Fitting a nanobody to cytidine deaminase

This site on a bacterial cytidine deaminase sets greasy side chains next to charged and polar ones, across a helix, several strands and their loops. A binder has to cover the former while leaving the latter with water or hydrogen-bond partners. Nothing here is measured: every structure and outcome comes from computer prediction.

The target: MKVDDILIEKARQAREHAYAPYSGFKVGAALLAQNGEIYTGCNVENASYGLTSCAERNAVFKAVCAGERKFERLALVTDLVNPAAPCGACRQVLAEFAPDLTVIMANTRGEKRITTVRELLPYAFTPADLKEVSNSYRLIEQK

The starting nanobody: QVQLQESGGGLVQPGGSLRLSCAASGTIVRDFNMGWYRQAPGKERELVASISISGALRYAESVEGRFTISRDNVKNTLYLQMNSLKPEDTAMYYCRDIVLQSWGQGTQVTVSS

Backbone model:
């Protein structure tokens, strides 16, 4: 038994709760934190499509709200023939916390592809970019 | 079926050291987040130390600098090296596969004069 199989199964179970009345596209996510806890999510659509929240984003937010911000593996489960990748906005959300996060993109038919957030979003805007700005501000104030 | 067997507990004087071992079968200690937990009488079980699948280490504040978690992938064994032991460390110590939520039966550590 491998951790990836557990994550895929938990993501599959979470997918069953998706609220996707507009697209019919259901996604489940399972996020492994460094403490060994697994946080699940599913997509939640909104009539205003820009307010839709993806499965992996909801899983990250659940983990952060539980006090965990360090992540090691993520499984996404869809029912597409070719397993779906995270959308661009969700890639940025993942990159905020875990640019080296392993992402398992699986379907309900036994297919999977494995990548990392860094491969999915090269040159992401990172917290380090903001720390450089903050440090410059503090140096100016000291003068 | 996951089985975890702890050993190495015992009676030790304050300031002493013990090394706990957890022999695993039905799982591979490198492939799962593993941890040591402890339970003192009348208290809830608490995390002492954990090691993630990537090797990231986490310690309870009360043991940091004194305890070291490690694993031997050849022997499929998880370890807890406990140095500078204090009476407050007296507890039953449990090995856990955190992802599979499997527990060992525990080994008693008693720190007293």
């Amino acid at each position: 038994m491998k951790v990836d199989d557990i994550l895929i199964e938990k993501a599959r179970q979470a997918r069953e709760h998706a609220y996707a009345p507009y697209s019919g596209f259901k996604v489940g996510a399972a996020l492994l934190a460094q403490n060994g806890e697994i946080y699940t999510g599913c997509n939640v659509e909104n009539a205003s499509y820009g307010l839709t929240s993806c499965a992996e984003r909801n899983a990250v937010f659940k983990a952060v709200c539980a006090g965990e911000r360090k992540f090691e593996r993520l499984a996404l489960v869809t029912d597409l023939v070719n397993p779906a990748a995270p959308c661009g906005a969700c890639r940025q959300v993942l990159a905020e916390f875990a640019p080296d996060l392993t992402v398992i993109m699986a379907n309900t038919r036994g297919e999977k592809r494995i990548t990392t957030v860094r491969e999915l979003l090269p040159y992401a805007f990172t917290p380090a970019d903001l720390k450089e700005v903050s440090n410059s501000y503090r140096l100016i104030e000291q003068k | 079926q996951v089985q975890l067997q702890e050993s190495g507990g015992g009676l030790v004087q304050p300031g002493g050291s013990l090394r706990l071992s957890c022999a695993a079968s039905g799982t591979i200690v490198r492939d799962f987040n593993m941890g040591w937990y402890r339970q003192a009488p009348g208290k809830e079980r608490e995390l002492v130390a954990s090691i993630s699948i990537s090797g990231a280490l986490r310690y309870a504040e009360s043991v940091e600098g004194r305890f070291t978690i490690s694993r031997d992938n050849v022997k499929n064994t998880l370890y807890l090296q406990m140095n500078s032991l204090k009476p407050e460390d007296t507890a039953m110590y449990y090995c856990r596969d955190i992802v599979l939520q499997s527990w060992g039966q525990g080994t008693q550590v008693t720190v007293s004069s």

Residues are numbered sequentially along each chain, not by an antibody scheme. All mutations are in the nanobody's binding loops, CDR1 to CDR3, and each variant is built on the incumbent, the best design so far.

Do D31F and S54H render the binder less effective? Yes, it is predicted to bind less well. In CDR1, Asp31 only grazes the target's Val3, while Ser54 in CDR2 hydrogen-bonds to the target's Glu72. With rings at both positions, the model finds no reliable binding arrangement, and either mutation could be responsible.

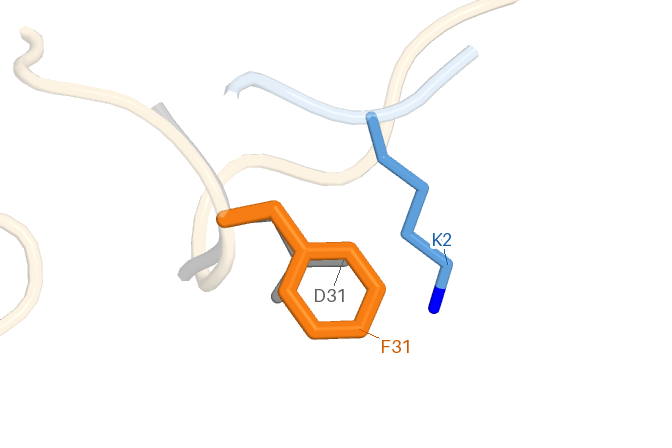
D31F near the target's Lys2, overlaid on the earlier pose, with the old side chain gray, the new one orange and target residues blue. Dashes in these pictures mark polar contacts in a single prediction; the text counts only contacts that most of the models share.

Do S54Y and R58N improve affinity? No, predicted affinity drops. These CDR2 mutations replace Ser54, which bonds to the target's Glu72, and Arg58, which forms a salt bridge with its Glu68. Neutral asparagine cannot preserve that charge pairing, but the variant's placement is too uncertain to show which change matters.

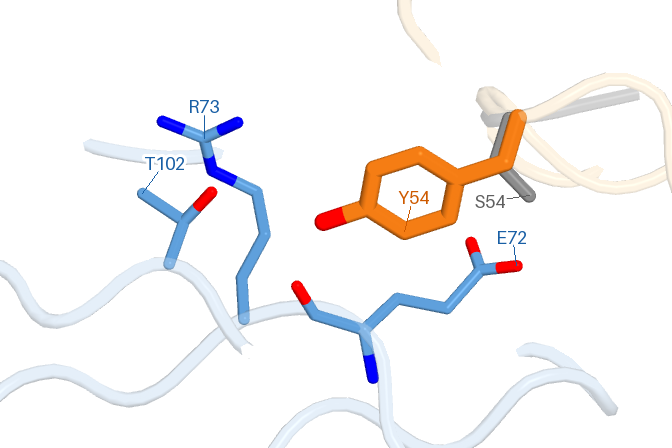
S54Y overlaid on the earlier pose, with the target's Glu72, Arg73 and Thr102.

Does V99R cost us anything? Yes, the model expects weaker binding. Val99 in CDR3 rests against the target's Ile6, and the arginine variant has no dependable pose. A long, charged side chain probably suits this hydrophobic spot poorly.

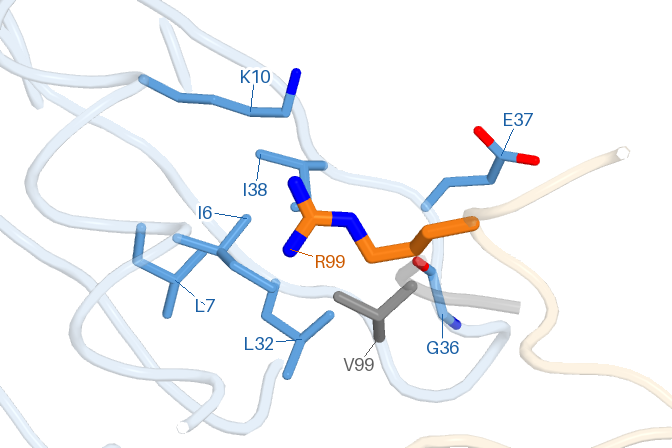
V99R overlaid on the earlier pose, near target residues including Ile6, Lys10 and Leu32.

Does the variant with F32Y and R58W hold on more tightly? Seemingly not; its modelled grip loosens. Phe32 in CDR1 lies across the target's Met1, Lys2, Val3 and Ile6. Tyrosine adds a hydroxyl to that ring, while tryptophan removes Arg58's charge. No convincing complex emerges, and the two effects cannot be separated.

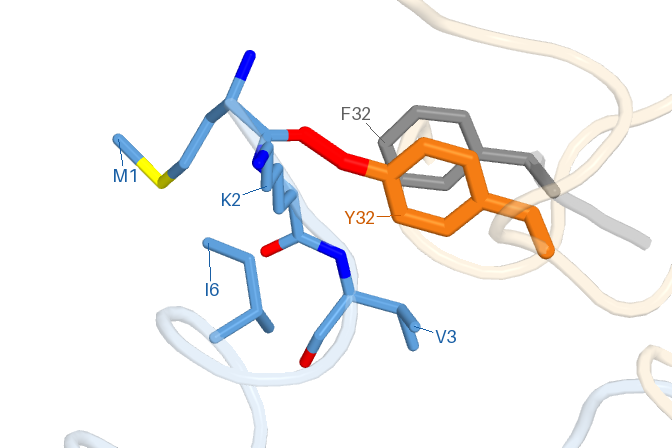
F32Y beside the target's Met1, Lys2, Val3 and Ile6.

If a variant with I53K and V99Q were built, would it beat the incumbent? Probably not; it is predicted to fall short. Ile53 in CDR2 leans on the target's Arg73, and Val99 on its Ile6. Lysine might be repelled by that arginine, and glutamine is a polar partner for isoleucine, though no trustworthy pose supports either idea.

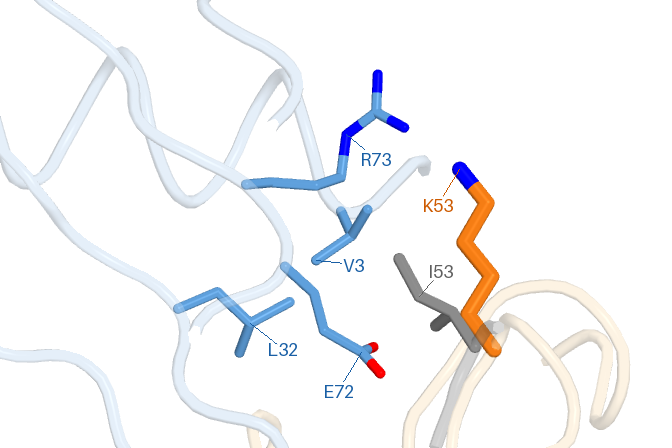
I53K overlaid on the earlier pose, with the target's Val3, Leu32, Glu72 and Arg73.

Does F32G make the binder less effective? No, it is predicted to be far more effective, and becomes the incumbent. Glycine gives up the ring's contacts with the start of the target chain and makes no stable ones itself. Instead, the nanobody's Gly26 gains a backbone hydrogen bond to the target's Lys2, and Asp31 and Ile53 reach its Met1. Ser52 and Ile53 lose their packing on the target's Gln34 and Arg73, respectively. Removing the ring, or making the backbone more flexible, may let the loops settle better.

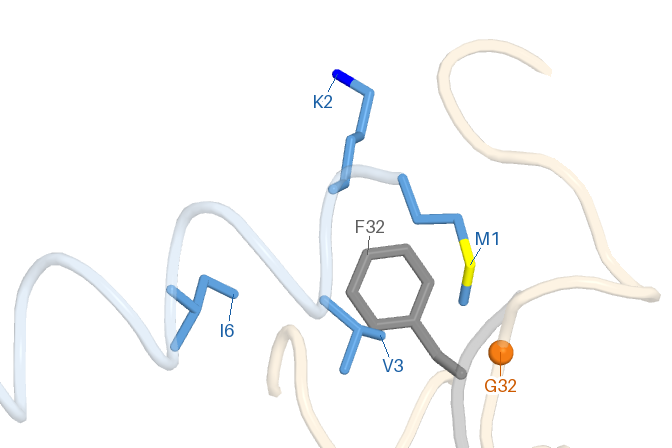
F32G beside the target's Met1, Lys2, Val3 and Ile6.

Can we expect I98M to improve affinity? No, computed affinity drops sharply. Ile98 in CDR3 sits against the target's Gly36, and with methionine the model cannot place the nanobody reliably. Both are hydrophobic, so shape may matter: a compact, branched side chain could fit this loop better than a long, flexible one.

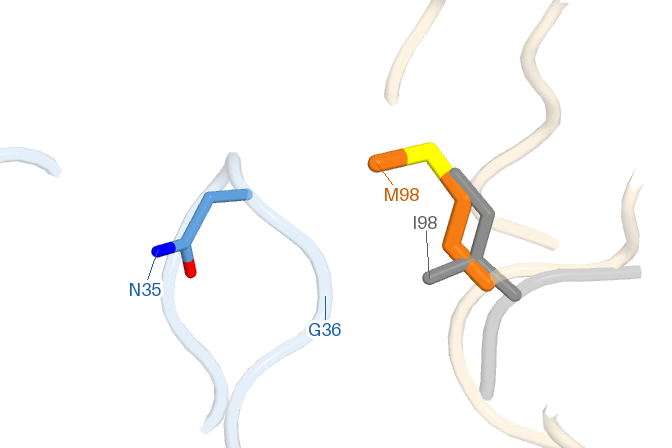
I98M next to the target's Asn35 and Gly36.

Is there a cost to N33S with L100F? Yes, a large loss of predicted binding. Asn33 in CDR1 hydrogen-bonds to the backbone of the target's Gln34, and Leu100 in CDR3 touches its Lys2 and Ile6. Serine may be too short or phenylalanine too bulky; no credible pose remains to tell us.

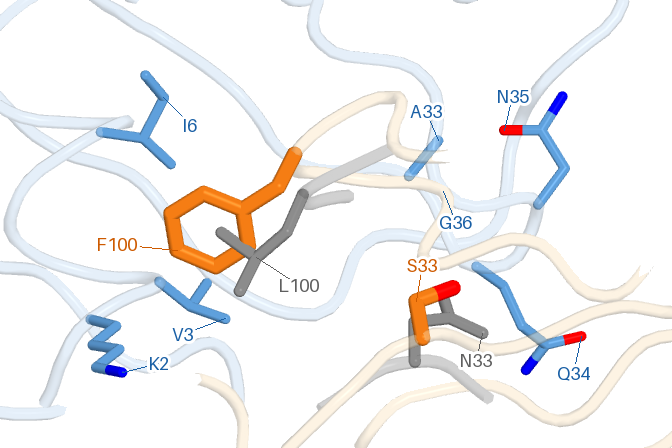
L100F and N33S, with target residues including Lys2, Ile6 and Gln34.

Do D31V and I98Q give a tighter hold? Seemingly not; the modelled grip loosens greatly. Asp31 lies against the target's Met1, and Ile98 against its Gly36, but the variant has no well-defined position. Glutamine is unbranched like methionine, which fits the shape argument, although valine could also be to blame.

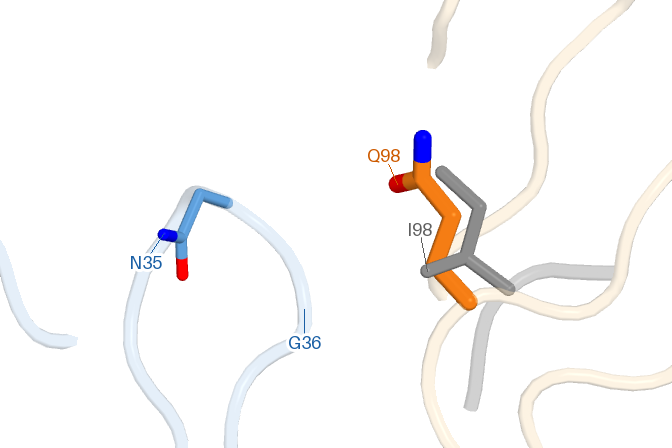
I98Q next to the target's Asn35 and Gly36.

Would an L100W variant beat the incumbent? Probably not; it is expected to fall far short. Leucine fits against the target's Lys2 and Ile6, whereas tryptophan leaves the binding mode unresolved. This mutation comes alone, and suggests there is little room for a large ring beside the helix.

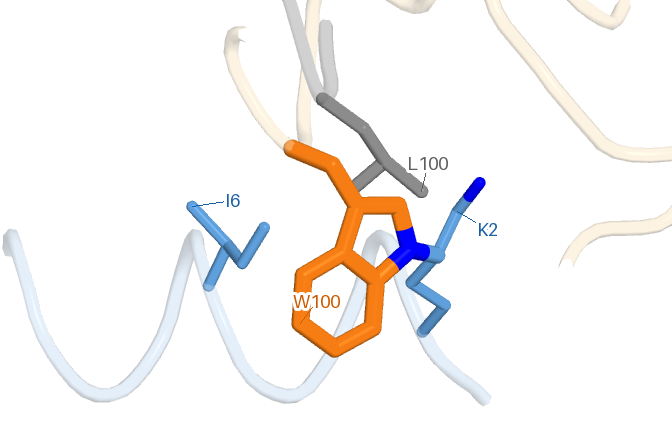
L100W beside the target's Lys2 and Ile6.

Do N33I and I98L leave the binder less effective? No, the prediction is more effective binding, and both carry forward. Ile33 trades asparagine's hydrogen bond for packing against the target's Leu32 and Gln34, plausibly a good use of exposed hydrocarbon. Leu98, still branched, meets the target's Asn35 instead of Gly36. Ser52 gains packing on the target's Glu72, Ile53 moves from its Met1 and Val3 to Arg73, and Gly26 loses its bond to Lys2. Neither mutation can claim the credit alone.

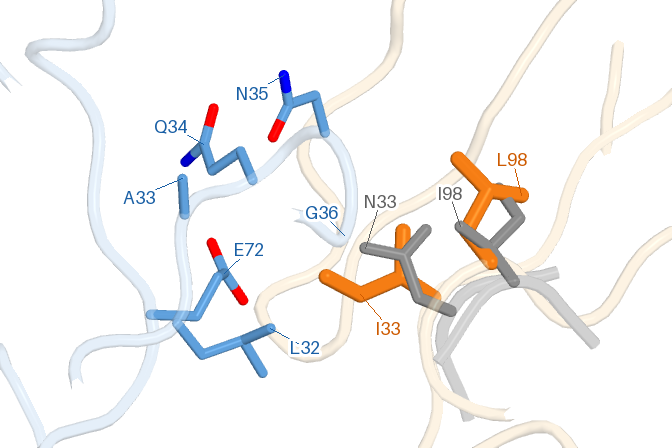
N33I and I98L, with target residues including Leu32, Gln34, Asn35 and Gly36.

Might S54K and L98I improve affinity? Yes, predicted affinity improves, making this the incumbent. Lys54 keeps serine's backbone hydrogen bond to the target's Glu72 and replaces the side-chain bond with packing. It also hydrogen-bonds to the target's Thr102 and the backbone of Asp100, a reach serine lacks. The restored Ile98 only brushes the target's Asn35 and Gly36, where leucine rested on Asn35. The new bonds are a plausible explanation, but lysine is not tested alone.

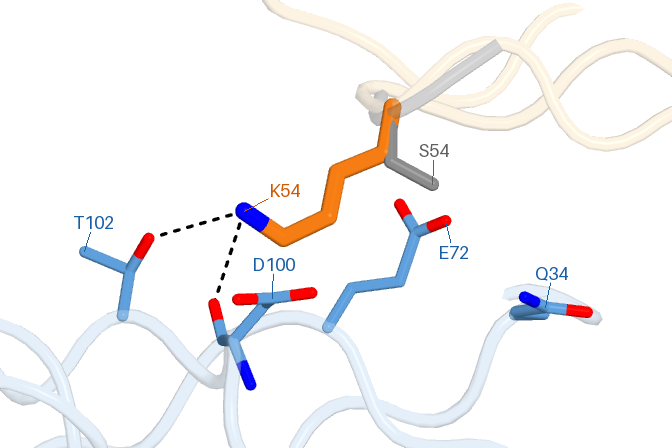
S54K among the target's Gln34, Glu72, Asp100 and Thr102.

Does G26I cost us any binding? Yes, the model predicts a loss. In the incumbent, Gly26 in CDR1 again has its backbone hydrogen bond to the target's Lys2. Isoleucine merely presses against that residue, perhaps because it restricts the backbone shape the bond needs.

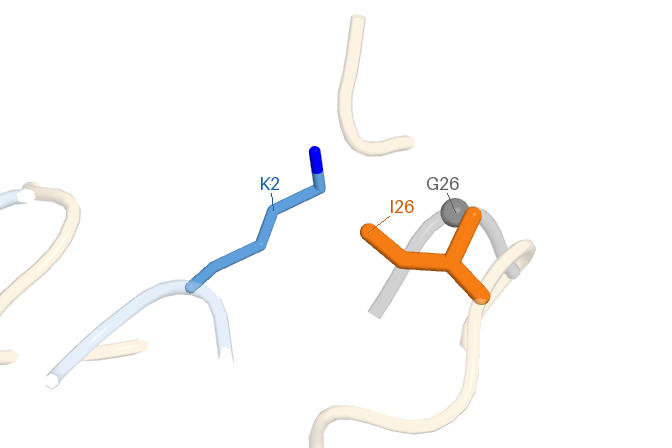
G26I beside the target's Lys2.

Does the variant with A56I and L100N grip more tightly? Seemingly not; its computed hold weakens. In CDR2, Ile56 touches the target's Gln34 just as alanine does. Asn100 swaps leucine's packing on the target's Lys2 and Ile6 for a hydrogen bond to its Met1 backbone. Asp31 loses contact with that Met1, Ser52 loses packing on Gln34, and Lys54 its bond to Thr102. The new bond seems poor compensation, whichever mutation drives the shift.

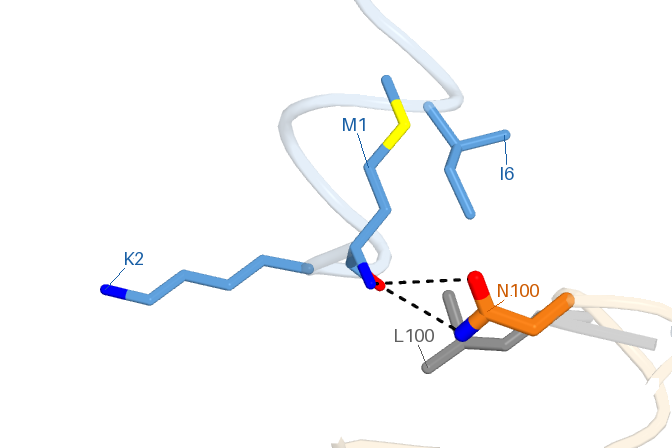
L100N beside the target's Met1, Lys2 and Ile6.

Would a variant with G32Y and I33N outdo the incumbent? Probably not; the prediction puts it far behind. Gly32 scarcely reaches the target's Val3, Ile33 covers its Leu32 and Gln34, and the variant has no reliable pose. The ring's return is the likelier cause, since Asn33 is tolerated alongside Gly32 earlier, but this pair cannot prove it.

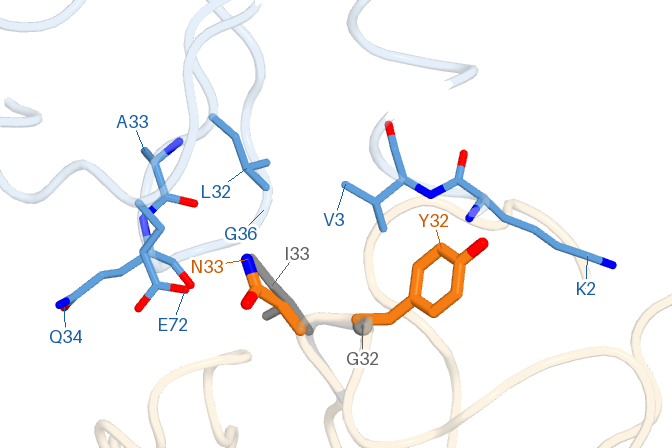
I33N and G32Y overlaid on the earlier pose, with target residues including Val3, Leu32 and Gln34.

The best design carries F32G, N33I and S54K, with Ile98 back as it began. It is predicted to bind far better than the start, through a confidently modelled interface.

Its sequence: QVQLQESGGGLVQPGGSLRLSCAASGTIVRDGIMGWYRQAPGKERELVASISIKGALRYAESVEGRFTISRDNVKNTLYLQMNSLKPEDTAMYYCRDIVLQSWGQGTQVTVSS

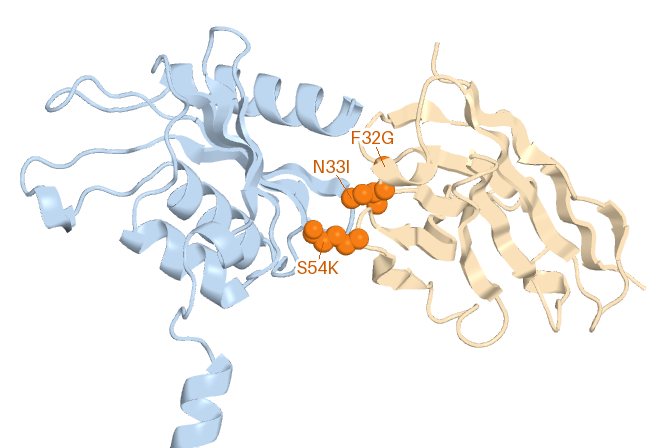
The final complex, with the target pale blue, the nanobody pale orange and side chains that differ from the start as orange spheres.

So what does this target want? Near its first helix, the predictions favor glycine at nanobody positions 26 and 32, the former for a backbone bond to the target's Lys2 and the latter apparently for room or flexibility. Asp31 rests on the target's Met1. They also favor branched hydrophobic side chains: Ile33 on the target's Leu32 and Gln34, Val99 on its Val3 and Leu32, Leu100 on its Lys2 and Ile6, and isoleucine or leucine at nanobody position 98.

In CDR2, the favored design hydrogen-bonds Ser52, Ile53 and Lys54 to the target's Glu72, with the long lysine also reaching its Asp100 backbone and Thr102. Ala56 and Arg58 lie against the target's Gln34 and Asn35.

On the nanobody, the predictions argue against a ring at 32, isoleucine at 26, methionine at 98, arginine at 99 and tryptophan at 100. Rings at 54, replacements for Arg58 and a polar residue at 100 also look unpromising, though that evidence comes only from paired mutations.